Mutating a minibinder against Toxin-like protein 14

The target is Toxin-like protein 14 from Nephilidae, possibly a single domain of it: MLLSQNECIDEKGDKHAIGEMWNDNPKCEQMQCIPIDDTLYIEGYGCGKIHPPKPCTVVPGRGIKYPDCCPQIDCPNGAIW

The starting minibinder has this sequence: GKSLTREYFVEVTVLVELPDGRQRAVIIPFSIELSEDEEYTDEIVRKHAIARVREELGVENFDVLFVAEENTRWLQKV

A model of the two together, with the target as the first chain:
Amino acid sequence: MLLSQNECIDEKGDKHAIGEMWNDNPKCEQMQCIPIDDTLYIEGYGCGKIHPPKPCTVVPGRGIKYPDCCPQIDCPNGAIW
Amino acid sequence: GKSLTREYFVEVTVLVELPDGRQRAVIIPFSIELSEDEEYTDEIVRKHAIARVREELGVENFDVLFVAEENTRWLQKV
């Protein structure tokens, strides 16, 4: 056993086992408790930051959890993204 | 503790227009470490991306047409 901890604690105070995955739907993020060398980390994935060209706009995603909840780009003259 | 920080691993595509009207697409990987008091925003990403494009292309003047990050990945030490 090389780890100083054996579980991750998220910002809500909930505990997650090593290897466990969970979602934060309001933030549209997915996390996993992983060890890297002798250190335990929460690895997260979220929606990419996009600065779209005019006249495109950013619209809400249609899903509830990552990645389906990620914002989408709406382009009047066709999709650029 | 004050060790709650996140390291964001960023790969952005930046489309720029040079003064002569030509367009260049540059893919820029970088990382940003933020404390829990700091918010990961599109402005932070744009600022870092523009600085890296200026360095990469060796040009001071260009227009940014498009900045896109595919997804956001981060690590937070437990």

All structures and outcomes here are a computer model's predictions, not laboratory measurements.

1. What does E70K do to the starting design? The binder's Glu70 sits in a loop and only grazes target Gly48. Predicted affinity is lower. Lys70 is just as peripheral, but binder Val67 and Glu69 lose their backbone hydrogen bonds to target His51 and Lys49, so the charge reversal may unsettle the neighboring strand.

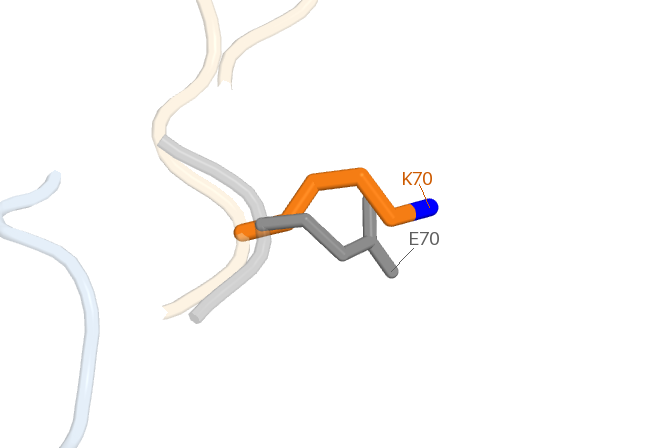
E70K, with no target residue near enough to draw; close-ups show old side chains in gray, new ones in orange and target residues in blue. Only one of the repeated predictions is pictured each time, with dashes for its possible hydrogen bonds; only those that persist from model to model count as bonds in the text.

2. How does T72A fare? Thr72, in the binder's fourth strand, rests against target Gly46, pairs with its backbone and hydrogen-bonds to the backbone of Cys47. The candidate is expected to be a stronger binder and becomes the running best. Ala72 keeps both Gly46 contacts without the Cys47 bond, and binder Arg6 gains a salt bridge to target Glu29. A small side chain may let the strands settle together more easily.

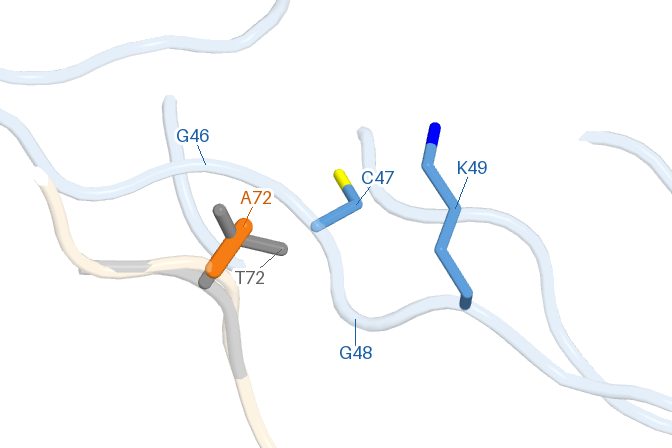
T72A beside target Gly46, Cys47, Gly48 and Lys49.

3. What follows from E69K+E70Q+K77P? Binder Glu69 lies against target Gly48 and Lys49, hydrogen-bonding to the latter's backbone; Glu70 skims Gly48, and Lys77 touches target Thr39 and Tyr41. Predicted affinity is far lower, and the model cannot place the binder reliably. Proline suits strands poorly and Lys69 could repel Lys49, but neither effect is isolated.

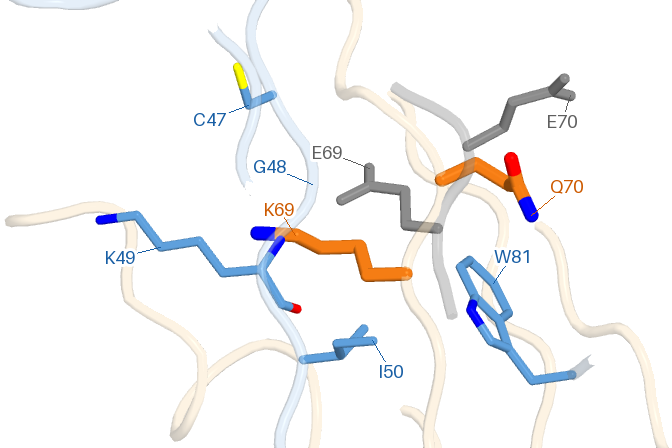
E69K and E70Q near target Gly48, Lys49 and Ile50.

4. What about R73S? Arg73, in the binder's fourth strand, forms a salt bridge with target Glu43 and leans on Tyr45. The mutation is expected to reduce affinity sharply. Ser73 still touches Tyr45, but a short, neutral side chain cannot replace the salt bridge, whose loss is the likely cause.

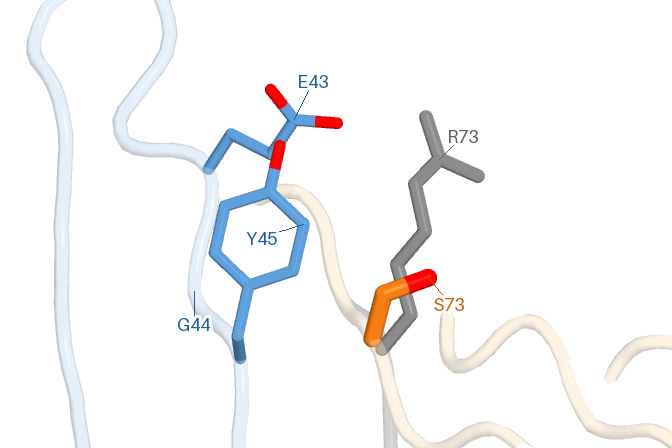
R73S with target Glu43, Gly44 and Tyr45.

5. How does A72I compare with the running best? Binder Ala72 nestles against target Gly46 and pairs with its backbone. This candidate is expected to be a weaker binder. Ile72 keeps the hydrogen bond but loses the close fit, and binder Arg6 loses its salt bridge. As with threonine, a branched side chain seems to suit this spot less well than alanine.

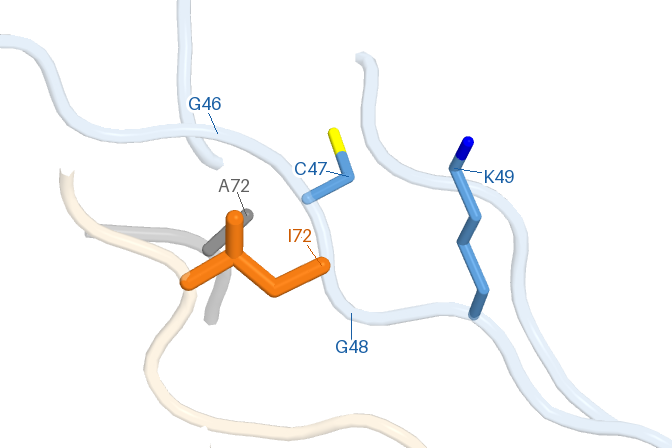
A72I beside target Gly46, Cys47, Gly48 and Lys49.

6. What happens with A72I+R73W+L75M? Along the binder's fourth strand, Ala72 meets target Gly46, Arg73 meets Glu43 and Tyr45, and Leu75 meets Ile36, Tyr41 and Glu43. Predicted affinity is much lower. Ile72 shifts its packing to Gly48, Trp73 keeps Tyr45 without the salt bridge, and Met75 trades Ile36 for Ile34. The first two changes echo earlier losses, though their shares here are unknown.

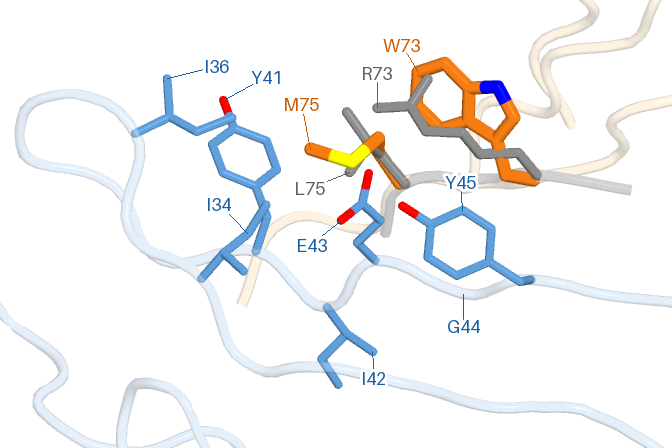
L75M and R73W among target Ile34, Ile36, Tyr41, Glu43 and Tyr45.

7. What is the effect of T41A? Thr41, just before the binder's first helix, only brushes target Lys49. The mutation is expected to reduce affinity greatly. Ala41 makes no lasting contact, and binder Tyr40, Val45 and Glu69 each lose an interaction with Lys49. Threonine often caps the start of a helix, so it may hold this region in position.

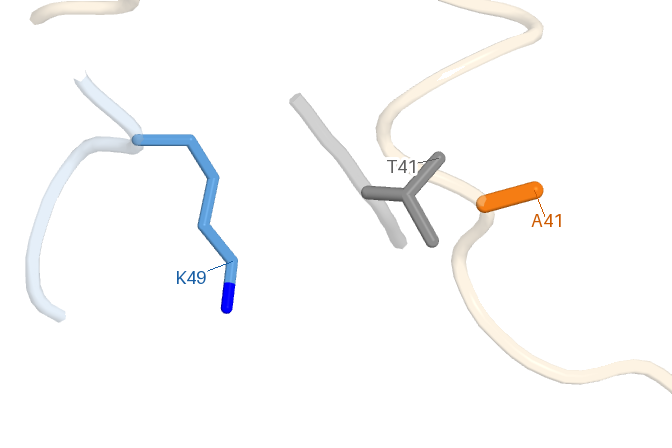
T41A near target Lys49.

8. Where does F66M lead? Phe66, in the binder's third strand, lies against target Pro52, Pro53 and Trp81. Predicted affinity is higher, making this the new running best. Met66 keeps Pro53 and Trp81 but lets go of Pro52, and binder Arg46 leaves target His51. The contacts do not explain the gain, though flexible methionine may fit this nonpolar patch more comfortably.

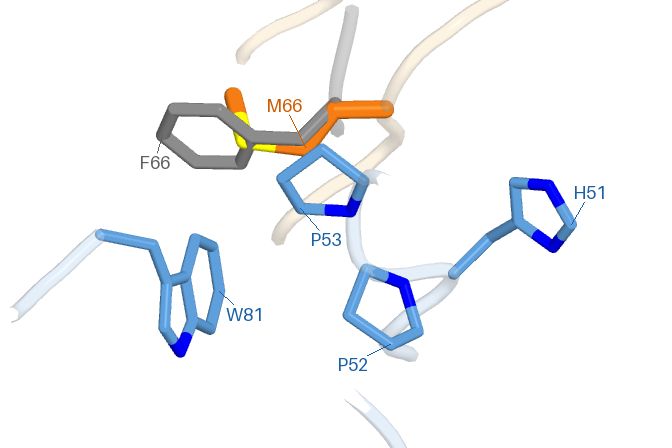
F66M with target His51, Pro52, Pro53 and Trp81.

9. What does K77R bring? Lys77, late in the binder's fourth strand, touches target Thr39 and Tyr41. Predicted affinity is essentially unchanged, so the running best stays. Arg77 makes the same contacts, as might be expected of another long, positive side chain.

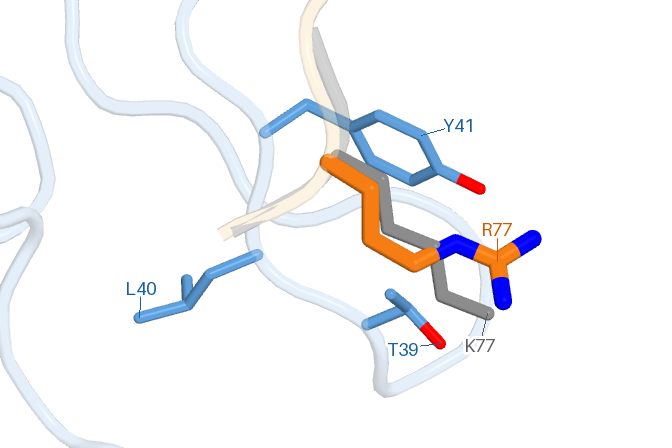
K77R with target Thr39, Leu40 and Tyr41.

10. How does E69L+W74S+K77N turn out? Binder Glu69 meets target Gly48 and Lys49, Trp74 covers Met31, Ile42 and Gly44, and Lys77 meets Thr39 and Tyr41. The candidate is expected to be a far weaker binder. Leu69 loses a hydrogen bond to Lys49, Ser74 keeps only its backbone pairing, and Asn77 loses Thr39. Removing the large indole ring is a plausible cause, but it is not tested alone.

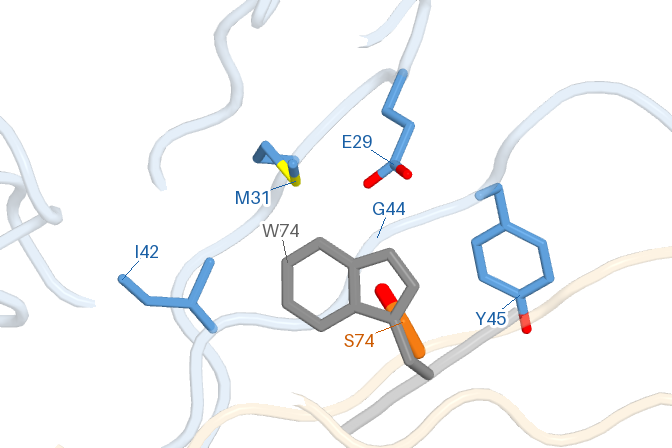
W74S facing target Glu29, Met31, Ile42 and Gly44.

11. And A25V+E70Q+A72T? Ala25, in the binder's second strand, has no regular contact with the target, Glu70 grazes target Gly48, and Ala72 sits against Gly46. Together they are expected to reduce affinity substantially. Val25 and Gln70 add no contacts, while Thr72 keeps the backbone bond without the close fit. That agrees with a preference for alanine at 72, although the other mutations may contribute.

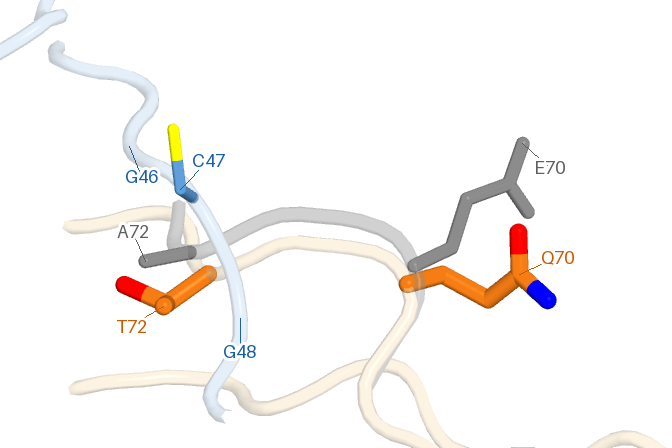
A72T and E70Q near target Gly46, Cys47 and Gly48.

12. What comes of L75R? The binder's Leu75 rests on target Ile36, Tyr41 and Glu43. Predicted affinity is about the same, and the mutation is not kept. Arg75 gives up Tyr41 but forms a salt bridge with Glu43, and the two changes may cancel.

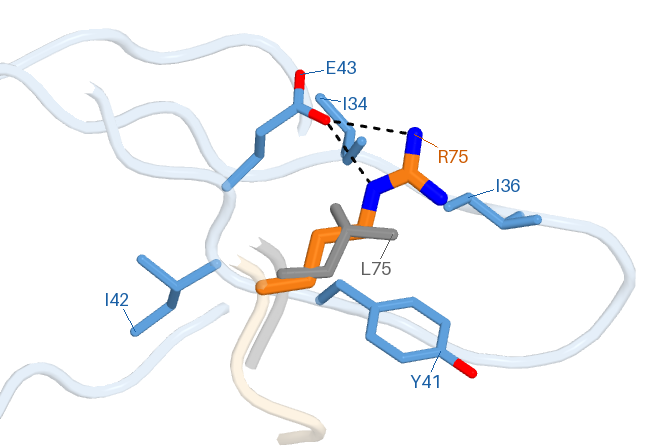
L75R among target Ile34, Ile36, Tyr41 and Glu43.

13. How does T41E+L65A+W74Q perform? Binder Thr41 brushes target Lys49, Leu65 skims His51, Pro52 and Pro53, and Trp74 covers Met31, Ile42 and Gly44. Predicted affinity is far lower. Glu41 makes no lasting contact, Ala65 remains peripheral, and Gln74 hydrogen-bonds to target Glu29 but abandons Met31 and Ile42. Losing either the possible helix cap or the nonpolar cover could be responsible.

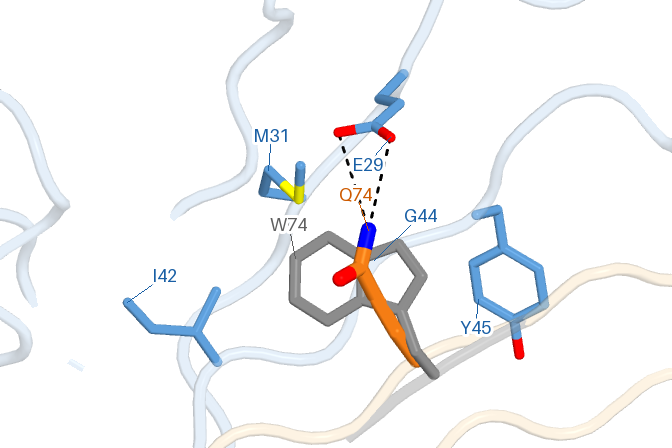
W74Q facing target Glu29, Met31, Ile42 and Gly44.

14. What does E69Q+Q76W+K77T do? Binder Glu69 engages target Gly48 and Lys49, Gln76 pairs with the backbone of Ile42, and Lys77 touches Thr39 and Tyr41. This combination is expected to be a much weaker binder. No trustworthy bound arrangement emerges, so there are no contacts to explain the result.

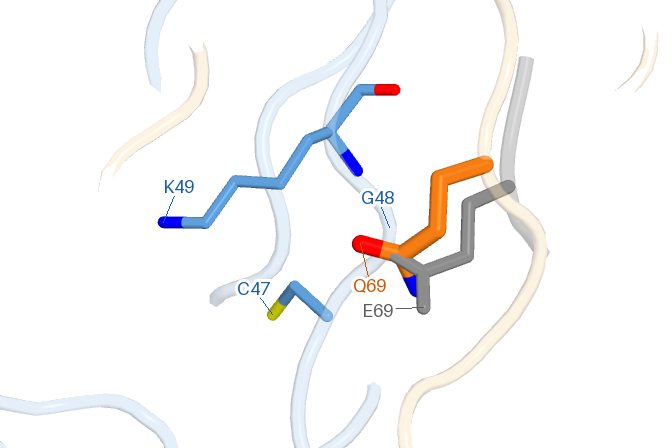
E69Q near target Cys47, Gly48 and Lys49.

15. What about E70A? The binder's loop residue Glu70 makes only glancing contact with target Gly48. The mutation is expected to leave affinity about where it is, and the running best stands. Ala70 is equally peripheral, which suggests that the earlier loss came from adding lysine rather than removing glutamate.

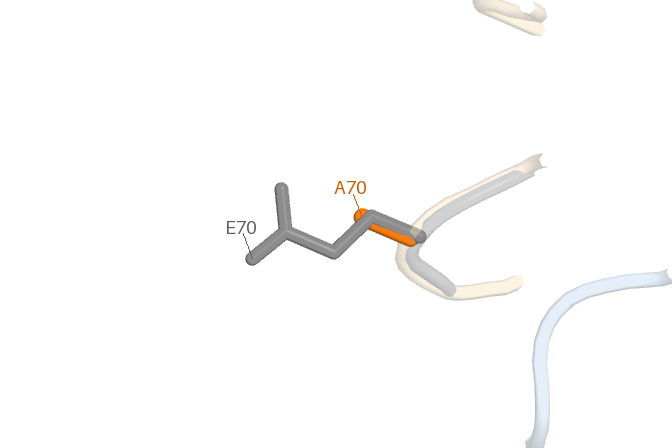
E70A, with no target residue near enough to draw.

16. What results from V67K+A72D+V78A? Binder Val67 touches and pairs with target His51, Ala72 does likewise with Gly46, and the terminal Val78 meets Cys8, Leu40 and Tyr41. Predicted affinity is much lower. Lys67 keeps only its backbone bond, Asp72 adds a salt bridge to target Lys49, and Ala78 retains valine's partners. Binder Arg6 loses its salt bridge too, but the contacts single out no cause.

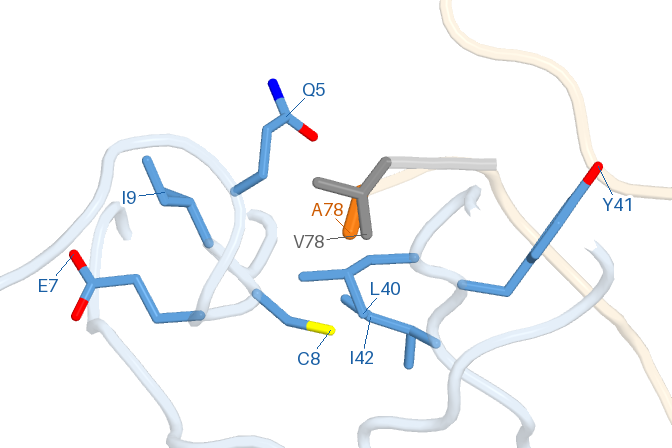
V78A near target Cys8, Leu40, Tyr41 and Ile42.

17. How does D42A+N71Q+Q76M fare? Asp42, in the binder's first helix, touches target Lys49; in the fourth strand, Asn71 touches target Tyr45 and Gln76 pairs with Ile42. The set is expected to enhance affinity and becomes the running best. Ala42 rests against target His51 and hydrogen-bonds to it through its own backbone, Gln71 adds a hydrogen bond to target Tyr66, and Met76 adds packing with Glu11 and Ile42. Binder Leu4 and Arg6 also reach Glu11. The broader interface probably helps, but no single mutation can take the credit.

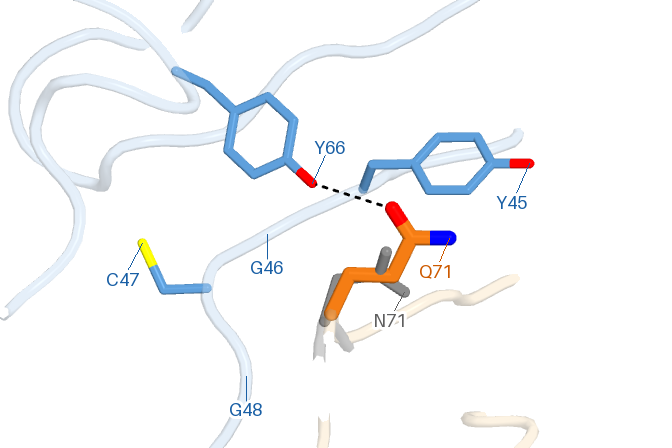
N71Q with target Tyr45, Gly46 and Tyr66.

18. What changes with A68I? Ala68, in the binder's third strand, touches target Trp81. Predicted affinity holds roughly level, and the mutation is not carried forward. Ile68 meets target Ile50 instead, apparently exchanging one nonpolar contact for another.

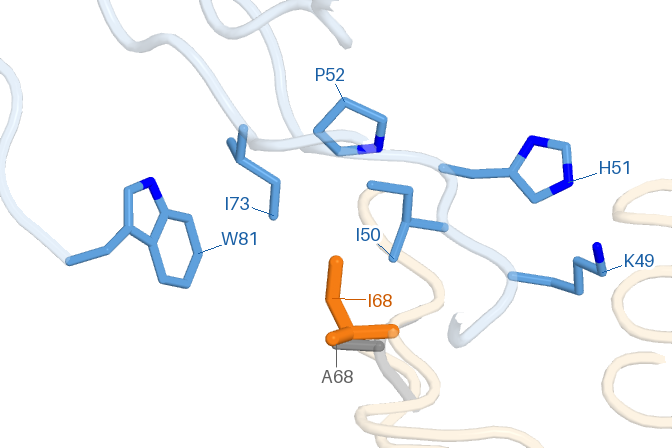
A68I among target Ile50, His51, Pro52 and Trp81.

The best design overall is candidate 17, carrying D42A+F66M+N71Q+T72A+Q76M. Its interface is modelled with confidence, and its predicted affinity is far higher than at the start.

Its sequence is: GKSLTREYFVEVTVLVELPDGRQRAVIIPFSIELSEDEEYTAEIVRKHAIARVREELGVENFDVLMVAEEQARWLMKV

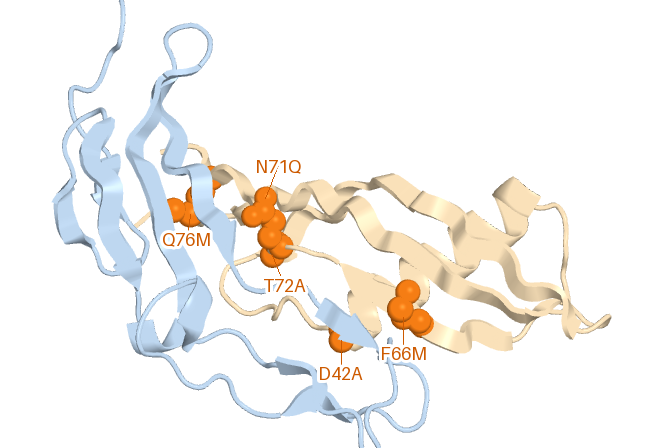
The final complex, with the target in pale blue, the binder in pale orange and side chains that differ from the start as orange spheres.

What does this target want from a binder? The predictions favor backbone pairing from binder positions 67, 69, 72, 74, 76 and 78 to target His51, Lys49, Gly46, Gly44, Ile42 and Leu40. On that framework they favor a small alanine at 72, arginine at 73 for target Glu43, methionine at 66 for target Pro53 and Trp81, and threonine at 41, probably for structural support. Ala42, Gln71 and Met76 are favored as a group. Binder Trp74 and Glu69 appear worth keeping, although they are only ever replaced alongside other residues.

There is some latitude in the binder: leucine or arginine at 75, lysine or arginine at 77, alanine or isoleucine at 68, and glutamate or alanine at 70. The predictions argue against branched side chains at 72, lysine at 70, alanine at 41 and giving up the salt bridge at 73.